# Minibinder mutations against a Microbacterium SRPBCC family protein

The target is an SRPBCC family protein from Microbacterium.

Target sequence: MFTVTEVVVIARSRSDVFAYLTDAGRRPEWDETVISETLTSAAPVGVGSTIHSRMRVMGREVEFDWRVTEFVPPGRMAIVSTRGTFPTSLLFDLADHAAGTRVSATIDGEPSGMLRLVEPMIEDTIRSTLATGLGRVVRILEA

Starting binder: SNDDLDREFRRLFRAIKKELRRAADNGDAEDAREVGDIIRSSFARLKTSAEKKKLIRRARRVLRELRARR

Predicted structure:
């Protein structure tokens, strides 16, 4: 099991940042691993909502299904995979900051079987792509 | 040099692929393919000598662990 957390500060309100980060249709704008992402349950998004993602990760096209387990606007959203390469969760935690909003994004993953042999390589790739993605969110929202 | 590290990785990866083929023949084919893809893509994205050396150390551990499963 690995855990990756990346943090940025964005000079925008928590409500604006939360709305952007939690909009599945906008995920491909900032997360380079996501080809498309769609809310597959009825709008609006909340606890129990489902999401489908088409992704390109470490040279492979893969599909993930997700379920929303926490949804507390404008500060917190958590999702867990229900289908994918391995059990994965994502947590957004947003707090007020003197310069705007502090975003903490955490990914947990639990590779199994032979994938455990390459867990450190998976973790490093995820850390890098998450950090790059959050940097893009800053640029997009502060534009 | 980065050229030397790239050559070292290619030799190492050939050995890893051989062991992954053995794992595939023993019923782990999908996992073996995924492991190979992850190692290859992880090295391909690296730019600095320090990153490449670190990945090569990890790949050597993978090879040792694959051989230990024999």
């Amino acid at each position: 099991m690995f855990t990756v957390t990346e943090v940025v500060v964005i000079a925008r309100s928590r409500s604006d940042v939360f709305a952007y980060l939690t909009d599945a249709g906008r995920r491909p704008e900032w997360d380079e691993t996501v080809i498309s992402e769609t809310l597959t349950s009825a709008a609006p998004v909340g606890v129990g909502s489902t999401i489908h993602s088409r992704m390109r990760v470490m040279g492979r096209e893969v599909e993930f299904d997700w379920r929303v387990t926490e949804f507390v606007p404008p500060g917190r959203m958590a999702i867990v995979s229900t289908r994918g390469t391995f059990p994965t969760s994502l947590l957004f935690d947003l707090a007020d900051h003197a310069a705007g909003t502090r975003v903490s994004a955490t990914i947990d993953g639990e590779p199994s079987g032979m994938l455990r042999l390459v867990e450190p390589m998976i973790e490093d790739t995820i850390r890098s792509t998450l950090a790059t993605g959050l940097g893009r969110v800053v640029r997009i929202l502060e534009a | 040099s980065n050229d030397d590290l790239d050559r070292e990785f290619r030799r190492l990866f050939r050995a890893i692929k051989k062991e992954l083929r053995r794992a595939a023949d023993n019923g782990d084919a999908e996992d073996a393919r995924e492991v190979g893809d992850i190692i290859r893509s992880s090295f391909a994205r690296l730019k600095t000598s320090a990153e490449k050396k670190k990945l090569i150390r990890r790949a050597r551990r993978v090879l040792r662990e694959l051989r230990a499963r024999r």

Every structure and binding effect described here comes from computation, and none has been measured.

## The hydrophobic patch around target V118

Q: Would you keep or drop a binder mutant with L to R at position 20, I to K at position 39 and L to A at position 55?

A: Drop it; predicted binding suffers greatly. In the starting binder, I39 (helix 2) rests on target V118 and M121, L55 (helix 3) meets target M121, and L20 (helix 1) grazes target M114. The mutant cannot be placed reliably, so any explanation is tentative: new charges and a shortened side chain probably suit this greasy surface poorly.

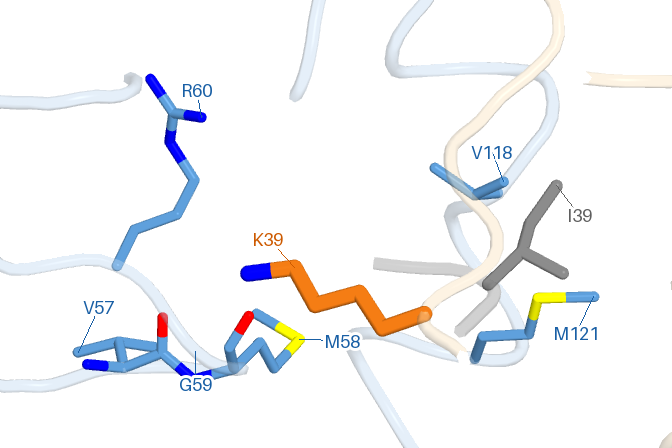
I to K at position 39, overlaid on the earlier pose, with the old side chain gray, the new one orange and target residues including V118 and M121 blue. In every panel, a dashed line is a polar contact in that particular model; the description keeps to bonds found in a majority of the models.

Q: Does the mutant with A to G at position 23, D to V at position 37 and I to L at position 38 lose affinity?

A: Yes, much of the predicted affinity is lost. Binder G23 lets go of target M114, and V37 trades a salt bridge with target R60 for contact with target M58. Binder L38 stays in the hydrophobic patch, but S41 leaves target M58. The missing charge pair may contribute, though no mutation is isolated.

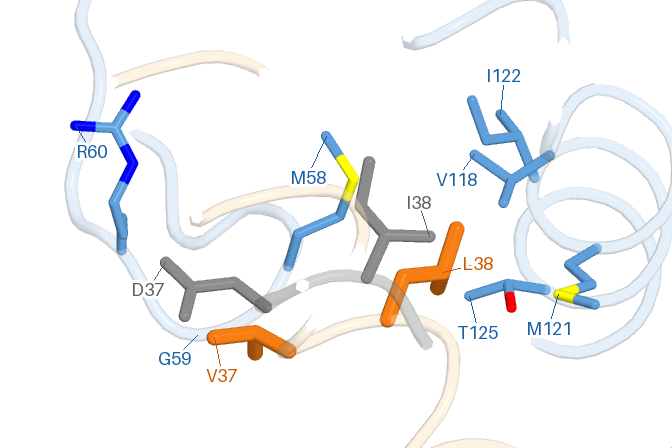
I to L at position 38 and D to V at position 37, with target M58, R60, V118 and I122.

Q: Is L to A at position 20 with R to H at position 58 a downgrade from the running best?

A: Yes, a large predicted downgrade. Binder R58 lies against target P120 and pairs with target D124. The shorter, mostly neutral histidine touches target P120 and M121 but forms no salt bridge. Binder A23 and D28 also leave target M114, perhaps because A20 supports the fold differently.

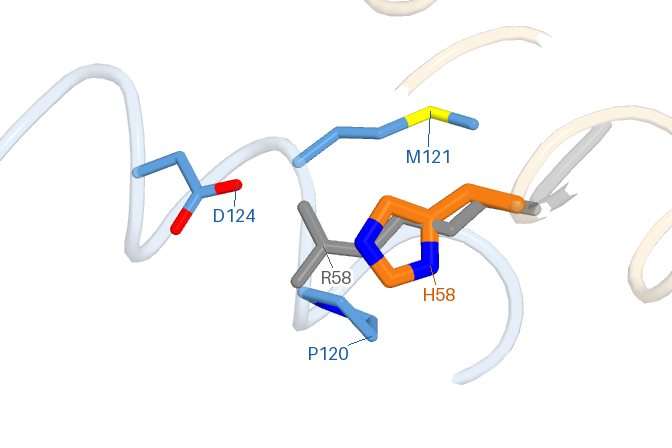
R to H at position 58, with target P120, M121 and D124.

Q: Would you keep or drop I to T at position 38 with R to L at position 58?

A: Drop it; modelled binding suffers. The binder's smaller, polar T38 still touches target M58 and V118 but no longer reaches I122. Binder L58 cannot pair with target D124, and S41 loses its hydrogen bond to the target M58 backbone. Either mutation could be responsible.

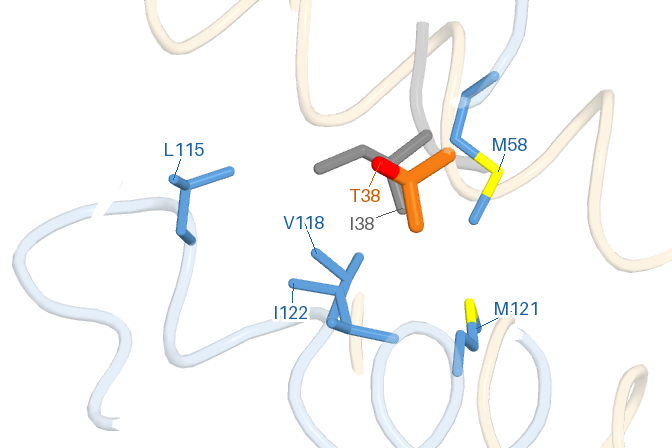
I to T at position 38, with target M58, V118 and I122.

## Beside target R60, M114 and L117

Q: Does D to E at position 31 with R to S at position 33 cost affinity?

A: No, predicted affinity rises, and this mutant becomes the running best. Binder E31 keeps the contact with target M114 and, being longer, also hydrogen-bonds to its backbone. Binder S33 hydrogen-bonds to target R60, which R33 only brushed and may have repelled. Binder E30 gains a salt bridge with target R60, and A32 settles against target M114.

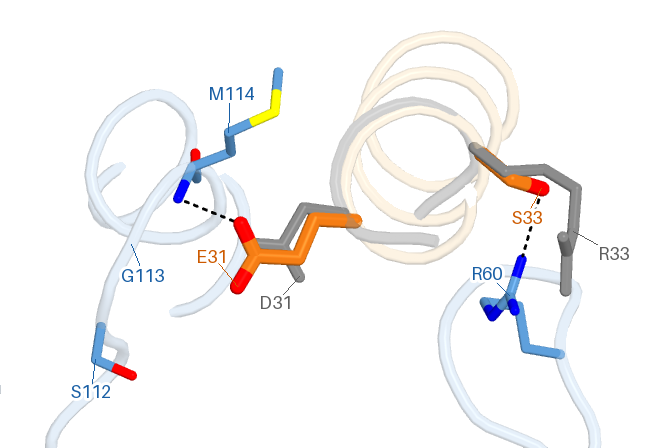
D to E at position 31 and R to S at position 33, with target R60 and M114.

Q: Should L to M at position 20 with V to L at position 62 count as a downgrade?

A: Yes, the prediction is a steep downgrade. Binder M20 now reaches target M114 fully, and L62 stays on target L117. However, binder A23 loses target M114, and E65 and L66 lose target L117. The new side chains may push their neighbours away.

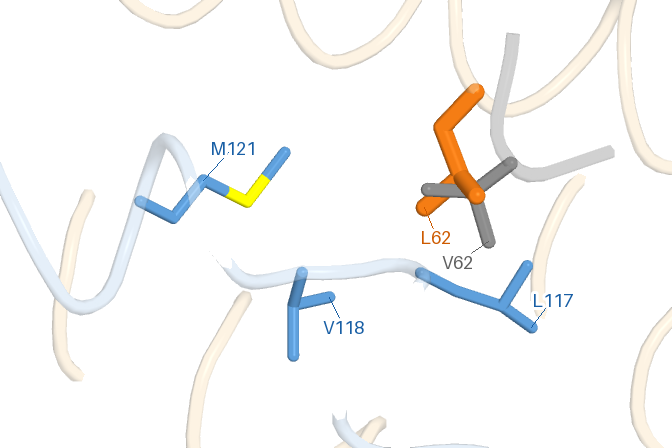
V to L at position 62, with target L117, V118 and M121.

Q: Would you keep or drop E to D at position 34, V to M at position 35 and L to W at position 55?

A: Drop it; computed binding suffers badly. Binder D34 gains a salt bridge with target R60, but E30 loses its own. Binder V35 fits among target M114, L115 and V118, whereas M35 swaps L115 for L117. Binder W55 stays on target M121 as I39 leaves it. Extra bulk may disturb a close fit.

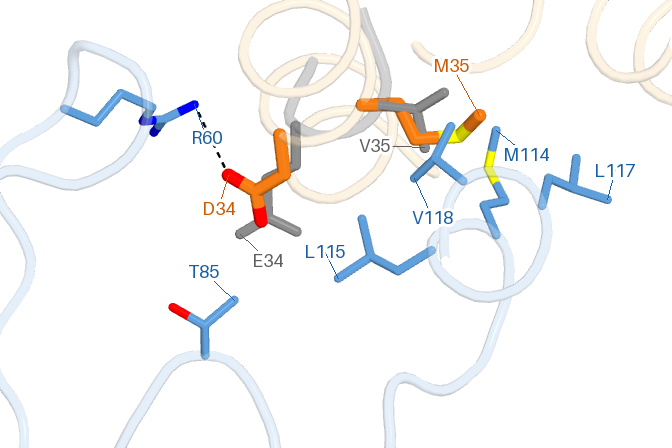
V to M at position 35 and E to D at position 34, with target R60, M114, L115 and V118.

## Around target M121

Q: Does the mutant with S to M at position 42 and L to V at position 55 lose affinity?

A: Yes, it is expected to. Binder M42 presses on target M121, which serine only skimmed, while the shorter V55 nearly lets go of it. Binder R58 gains a hydrogen bond to the target P120 backbone, but S41 loses its bond to target M58. The gains apparently do not cover the losses.

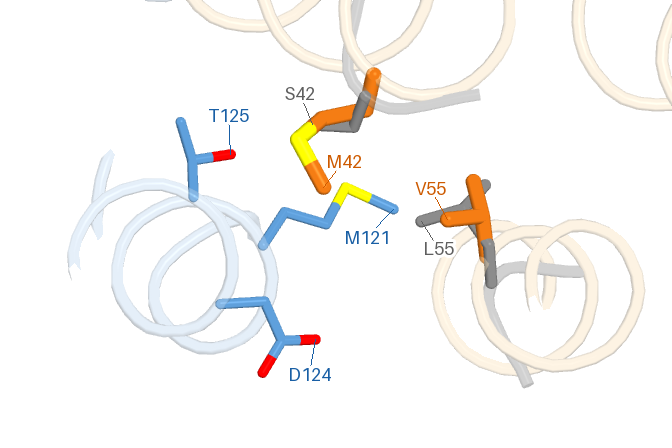
S to M at position 42 and L to V at position 55, with target M121 and T125.

Q: Is combining L to I at position 20, L to V at position 55 and A to L at position 59 a downgrade?

A: Yes, a predicted downgrade. Binder L59 moves onto target M121, but V55 and I39 fall back from it, and S41 again loses its hydrogen bond. Binder I20 only grazes target M114, as leucine did. Bulk at position 59 may be a poor substitute for reach at position 55.

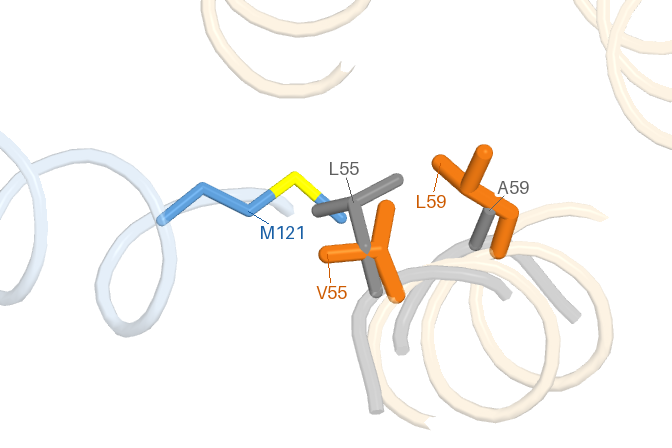
L to V at position 55 and A to L at position 59, with target M121.

Q: Would you keep or drop R to K at position 45, L to W at position 55 and R to F at position 69?

A: Drop it; predicted binding suffers. Binder K45 still skims target T125 but misses S128, and W55 stays on target M121. Binder F69 loses arginine's faint contact with target G113, M114 and L117. These small changes do not explain the result.

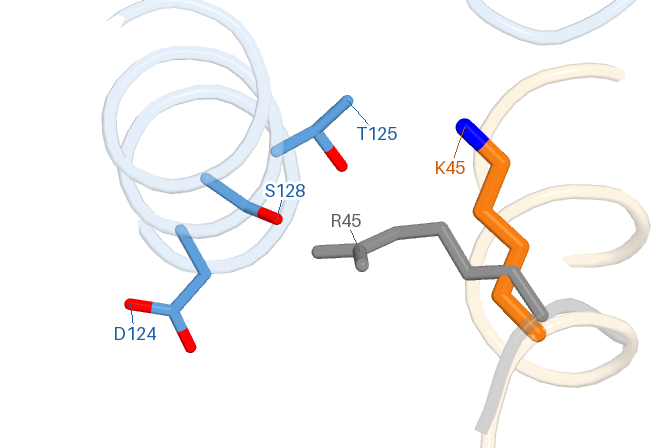
R to K at position 45, with target D124, T125 and S128.

Q: Does L to F at position 55 with E to V at position 65 cost affinity?

A: No, modelled affinity is roughly preserved, and the running best stays as it is. Binder F55 keeps the contact with target M121, and V65 the one with target L117, although I39 and V62 respectively lose those partners. A new hydrogen bond from binder S42 to target T125 may compensate.

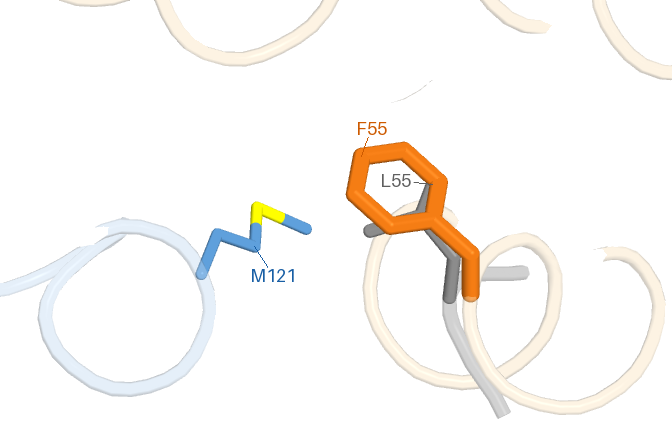
L to F at position 55, with target M121.

Q: Should I to V at position 39 with R to I at position 69 count as a downgrade?

A: No, it is predicted to be a lateral move, and it is not carried forward. Binder V39 keeps target M121 but loses V118, I69 has no lasting contact, and V62 leaves target L117. A slightly smaller hydrophobic residue at position 39 seems tolerable in this pairing.

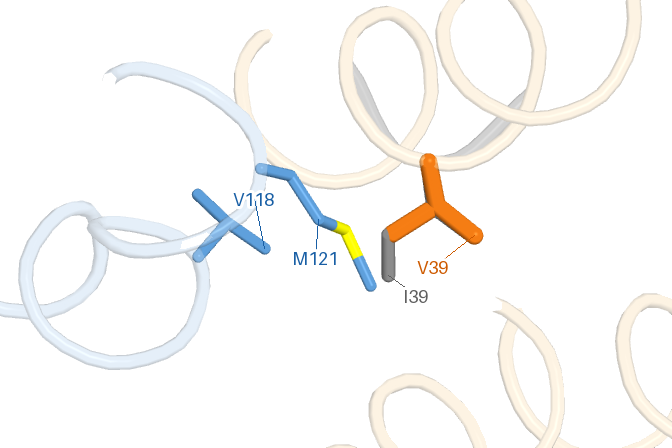
I to V at position 39, with target V118 and M121.

Q: Would you keep or drop S to M at position 42 with R to I at position 69?

A: Drop it; computed binding suffers. Binder M42 again gains target M121 while S41 loses its hydrogen bond to target M58. Binder I69 holds nothing steadily and is tolerated in the previous mutant, so suspicion falls on methionine, which may crowd helix 2 against the target.

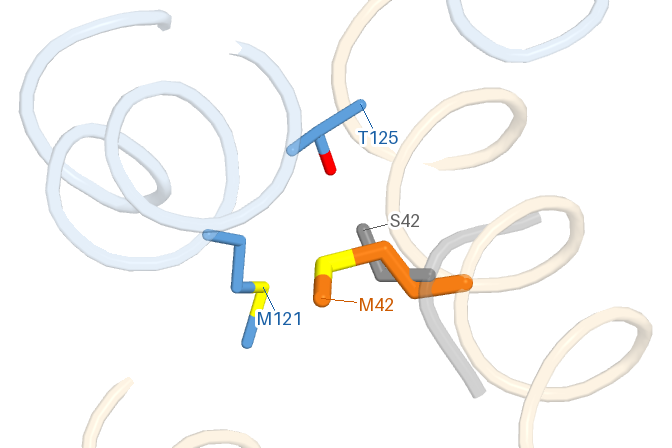
S to M at position 42, with target M121 and T125.

## Target D124 and the interface rim

Q: Does the mutant with I to L at position 39 and R to Y at position 58 lose affinity?

A: Yes, predicted affinity falls sharply. Binder L39 keeps target V118 and M121. Binder Y58 spreads over target L117, P120 and M121 and hydrogen-bonds to the L117 backbone, but gives up the salt bridge with D124. As with histidine and leucine here, added packing does not seem to replace the positive charge.

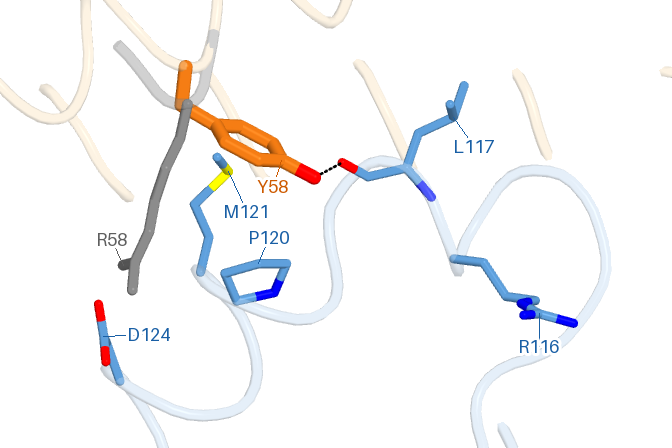
R to Y at position 58, with target L117, P120, M121 and D124.

Q: Is combining D to L at position 28, E to Q at position 34 and K to W at position 54 a downgrade?

A: No, it is a predicted upgrade and the new running best. Binder K54 hardly reached target D124, whereas W54 covers target P120, M121 and D124. In the binder's loop, L28 offers target M114 a hydrophobic partner. Binder Q34 keeps target R60 and adds L115, and R45 gains a salt bridge with target D124. Together these gains apparently outweigh losing the binder's S41 hydrogen bond and the contacts of A32 and I39 with target M114 and M121, respectively.

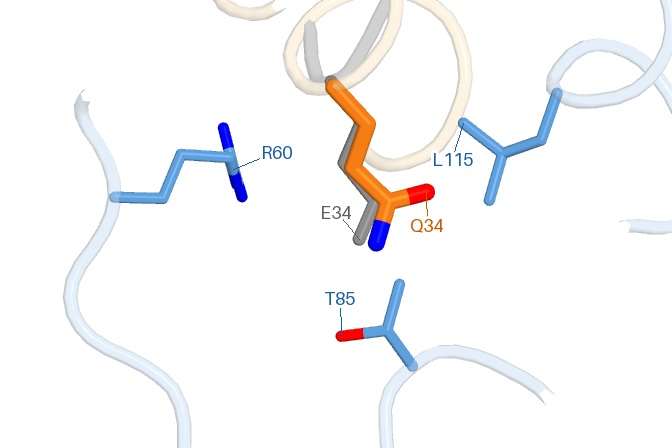
E to Q at position 34, with target R60, T85 and L115.

Q: Would you keep or drop E to T at position 31, R to M at position 45 and E to R at position 65?

A: Drop it; modelled binding suffers. Binder T31 loses the hydrogen bond to the target M114 backbone. Binder M45 touches target T125 but gives up arginine's hydrogen bond to it and the salt bridge with D124. Binder R65 stays on target L117, while Q34 loses target L115 and W54 loses target M121. The missing polar links are a plausible cause.

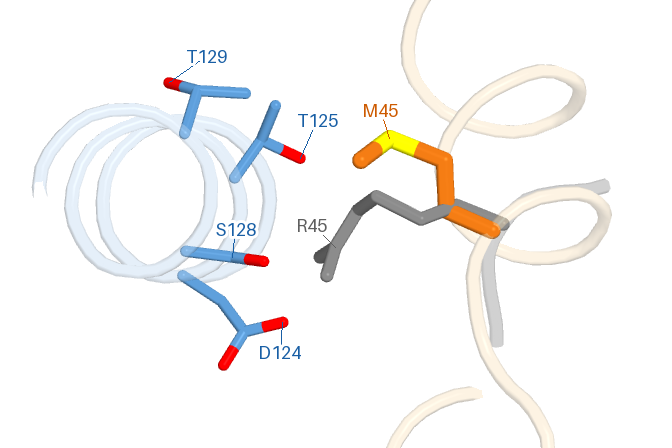
R to M at position 45, with target D124, T125 and S128.

Q: Does E to H at position 31 with L to M at position 66 cost affinity?

A: Yes, the expected loss is large. In the running best, binder E31 bonds to the target M114 backbone and L66 rests on target L117. Both interactions may be disturbed, but the mutant's placement is too uncertain to tell.

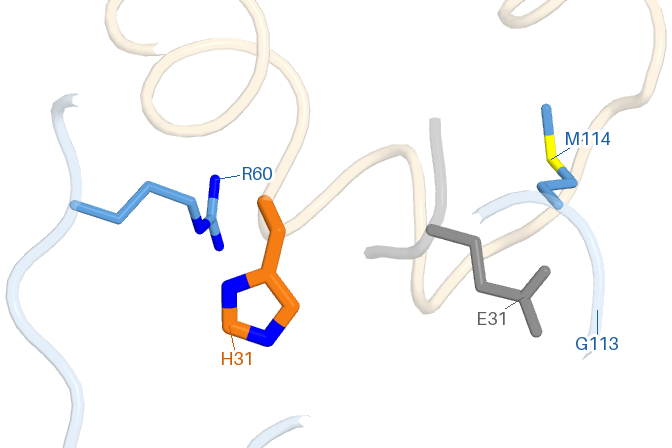
E to H at position 31, overlaid on the earlier pose, with target R60, G113 and M114.

Q: Should I to Y at position 39, L to F at position 66 and R to Q at position 69 count as a downgrade?

A: Yes, a severe predicted downgrade. Binder Y39 adds target M121 to its contact with V118, F66 adds target M114 to L117, and Q69 makes no lasting contact. Meanwhile binder V35 leaves target L115, and R45 sits less closely against target D124. The rings may be too bulky for these sites.

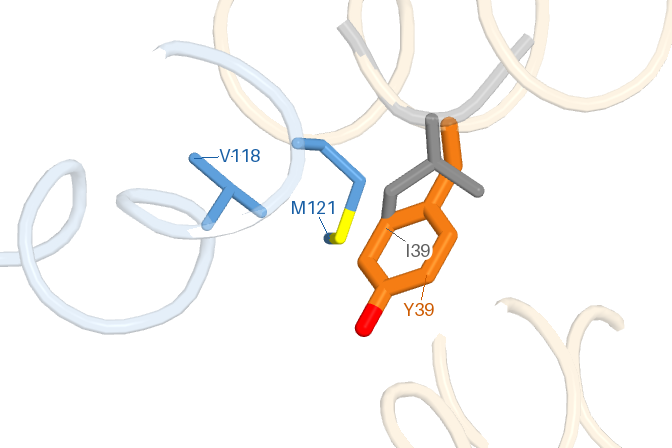
I to Y at position 39, with target V118 and M121.

Q: Would you keep or drop S to R at position 41 with R to E at position 45?

A: Drop it; predicted binding suffers. Binder R41 touches target M58 as serine did, but E45 loses arginine's hold on target D124 and T125. Repulsion between the new glutamate and target D124 is a likely contributor.

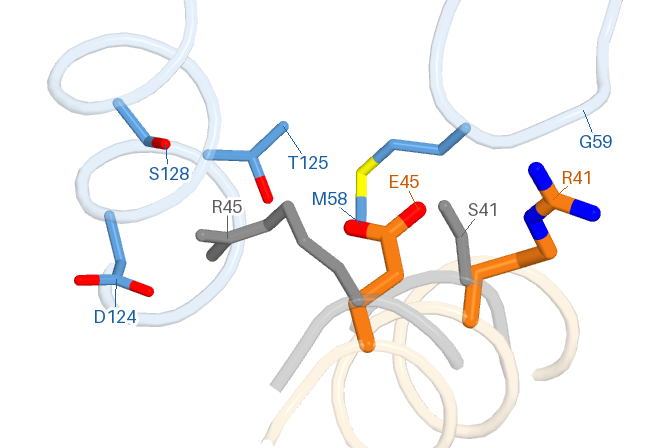
R to E at position 45 and S to R at position 41, with target M58, D124 and T125.

## The whole interface

The best design overall carries D to L at position 28, D to E at position 31, R to S at position 33, E to Q at position 34 and K to W at position 54. It is predicted to bind better than the start, with a confidently modelled interface.

Final binder: SNDDLDREFRRLFRAIKKELRRAADNGLAEEASQVGDIIRSSFARLKTSAEKKWLIRRARRVLRELRARR

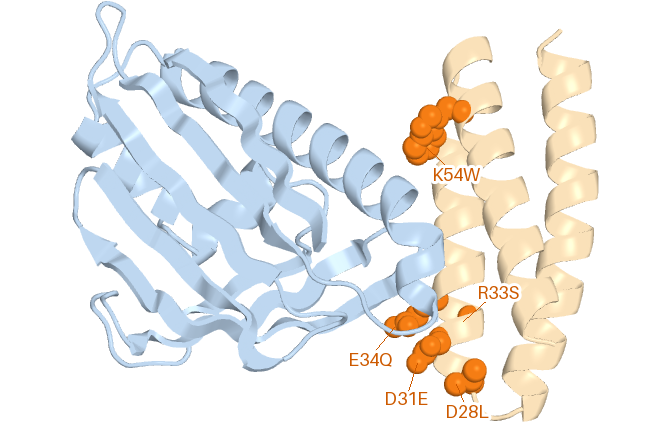
The final complex, with the target pale blue, the binder pale orange and side chains that differ from the start as orange spheres.

## What this target wants from a binder

The predictions favor a core of moderately sized aliphatic side chains. Binder V35, I38 and I39 cover target M58, M114, L115, V118 and I122, while V62 and L66 meet target L117. Binder L55 meets target M121, where phenylalanine also appears tolerable. Added hydrophobic bulk seems to fit best at the edges, as with binder L28 and W54.

Around that core, the predictions favor matched polar partners: binder E30, S33 and D37 for target R60, binder E31 for the target M114 backbone, and binder R45 for target D124 and T125. They also favor arginine at binder position 58, although in the final model it lies on target P120 and M121 without its earlier salt bridge.

Because the mutations come in groups, advice on single positions is inferred. The predictions argue against charged or polar residues at binder positions 38 and 39, replacing L20, enlarging V35, S42 or V62, and placing rings at positions 39 and 66. They also disfavor small residues or tryptophan at position 55, and removing the charge of D37, R45 or R58.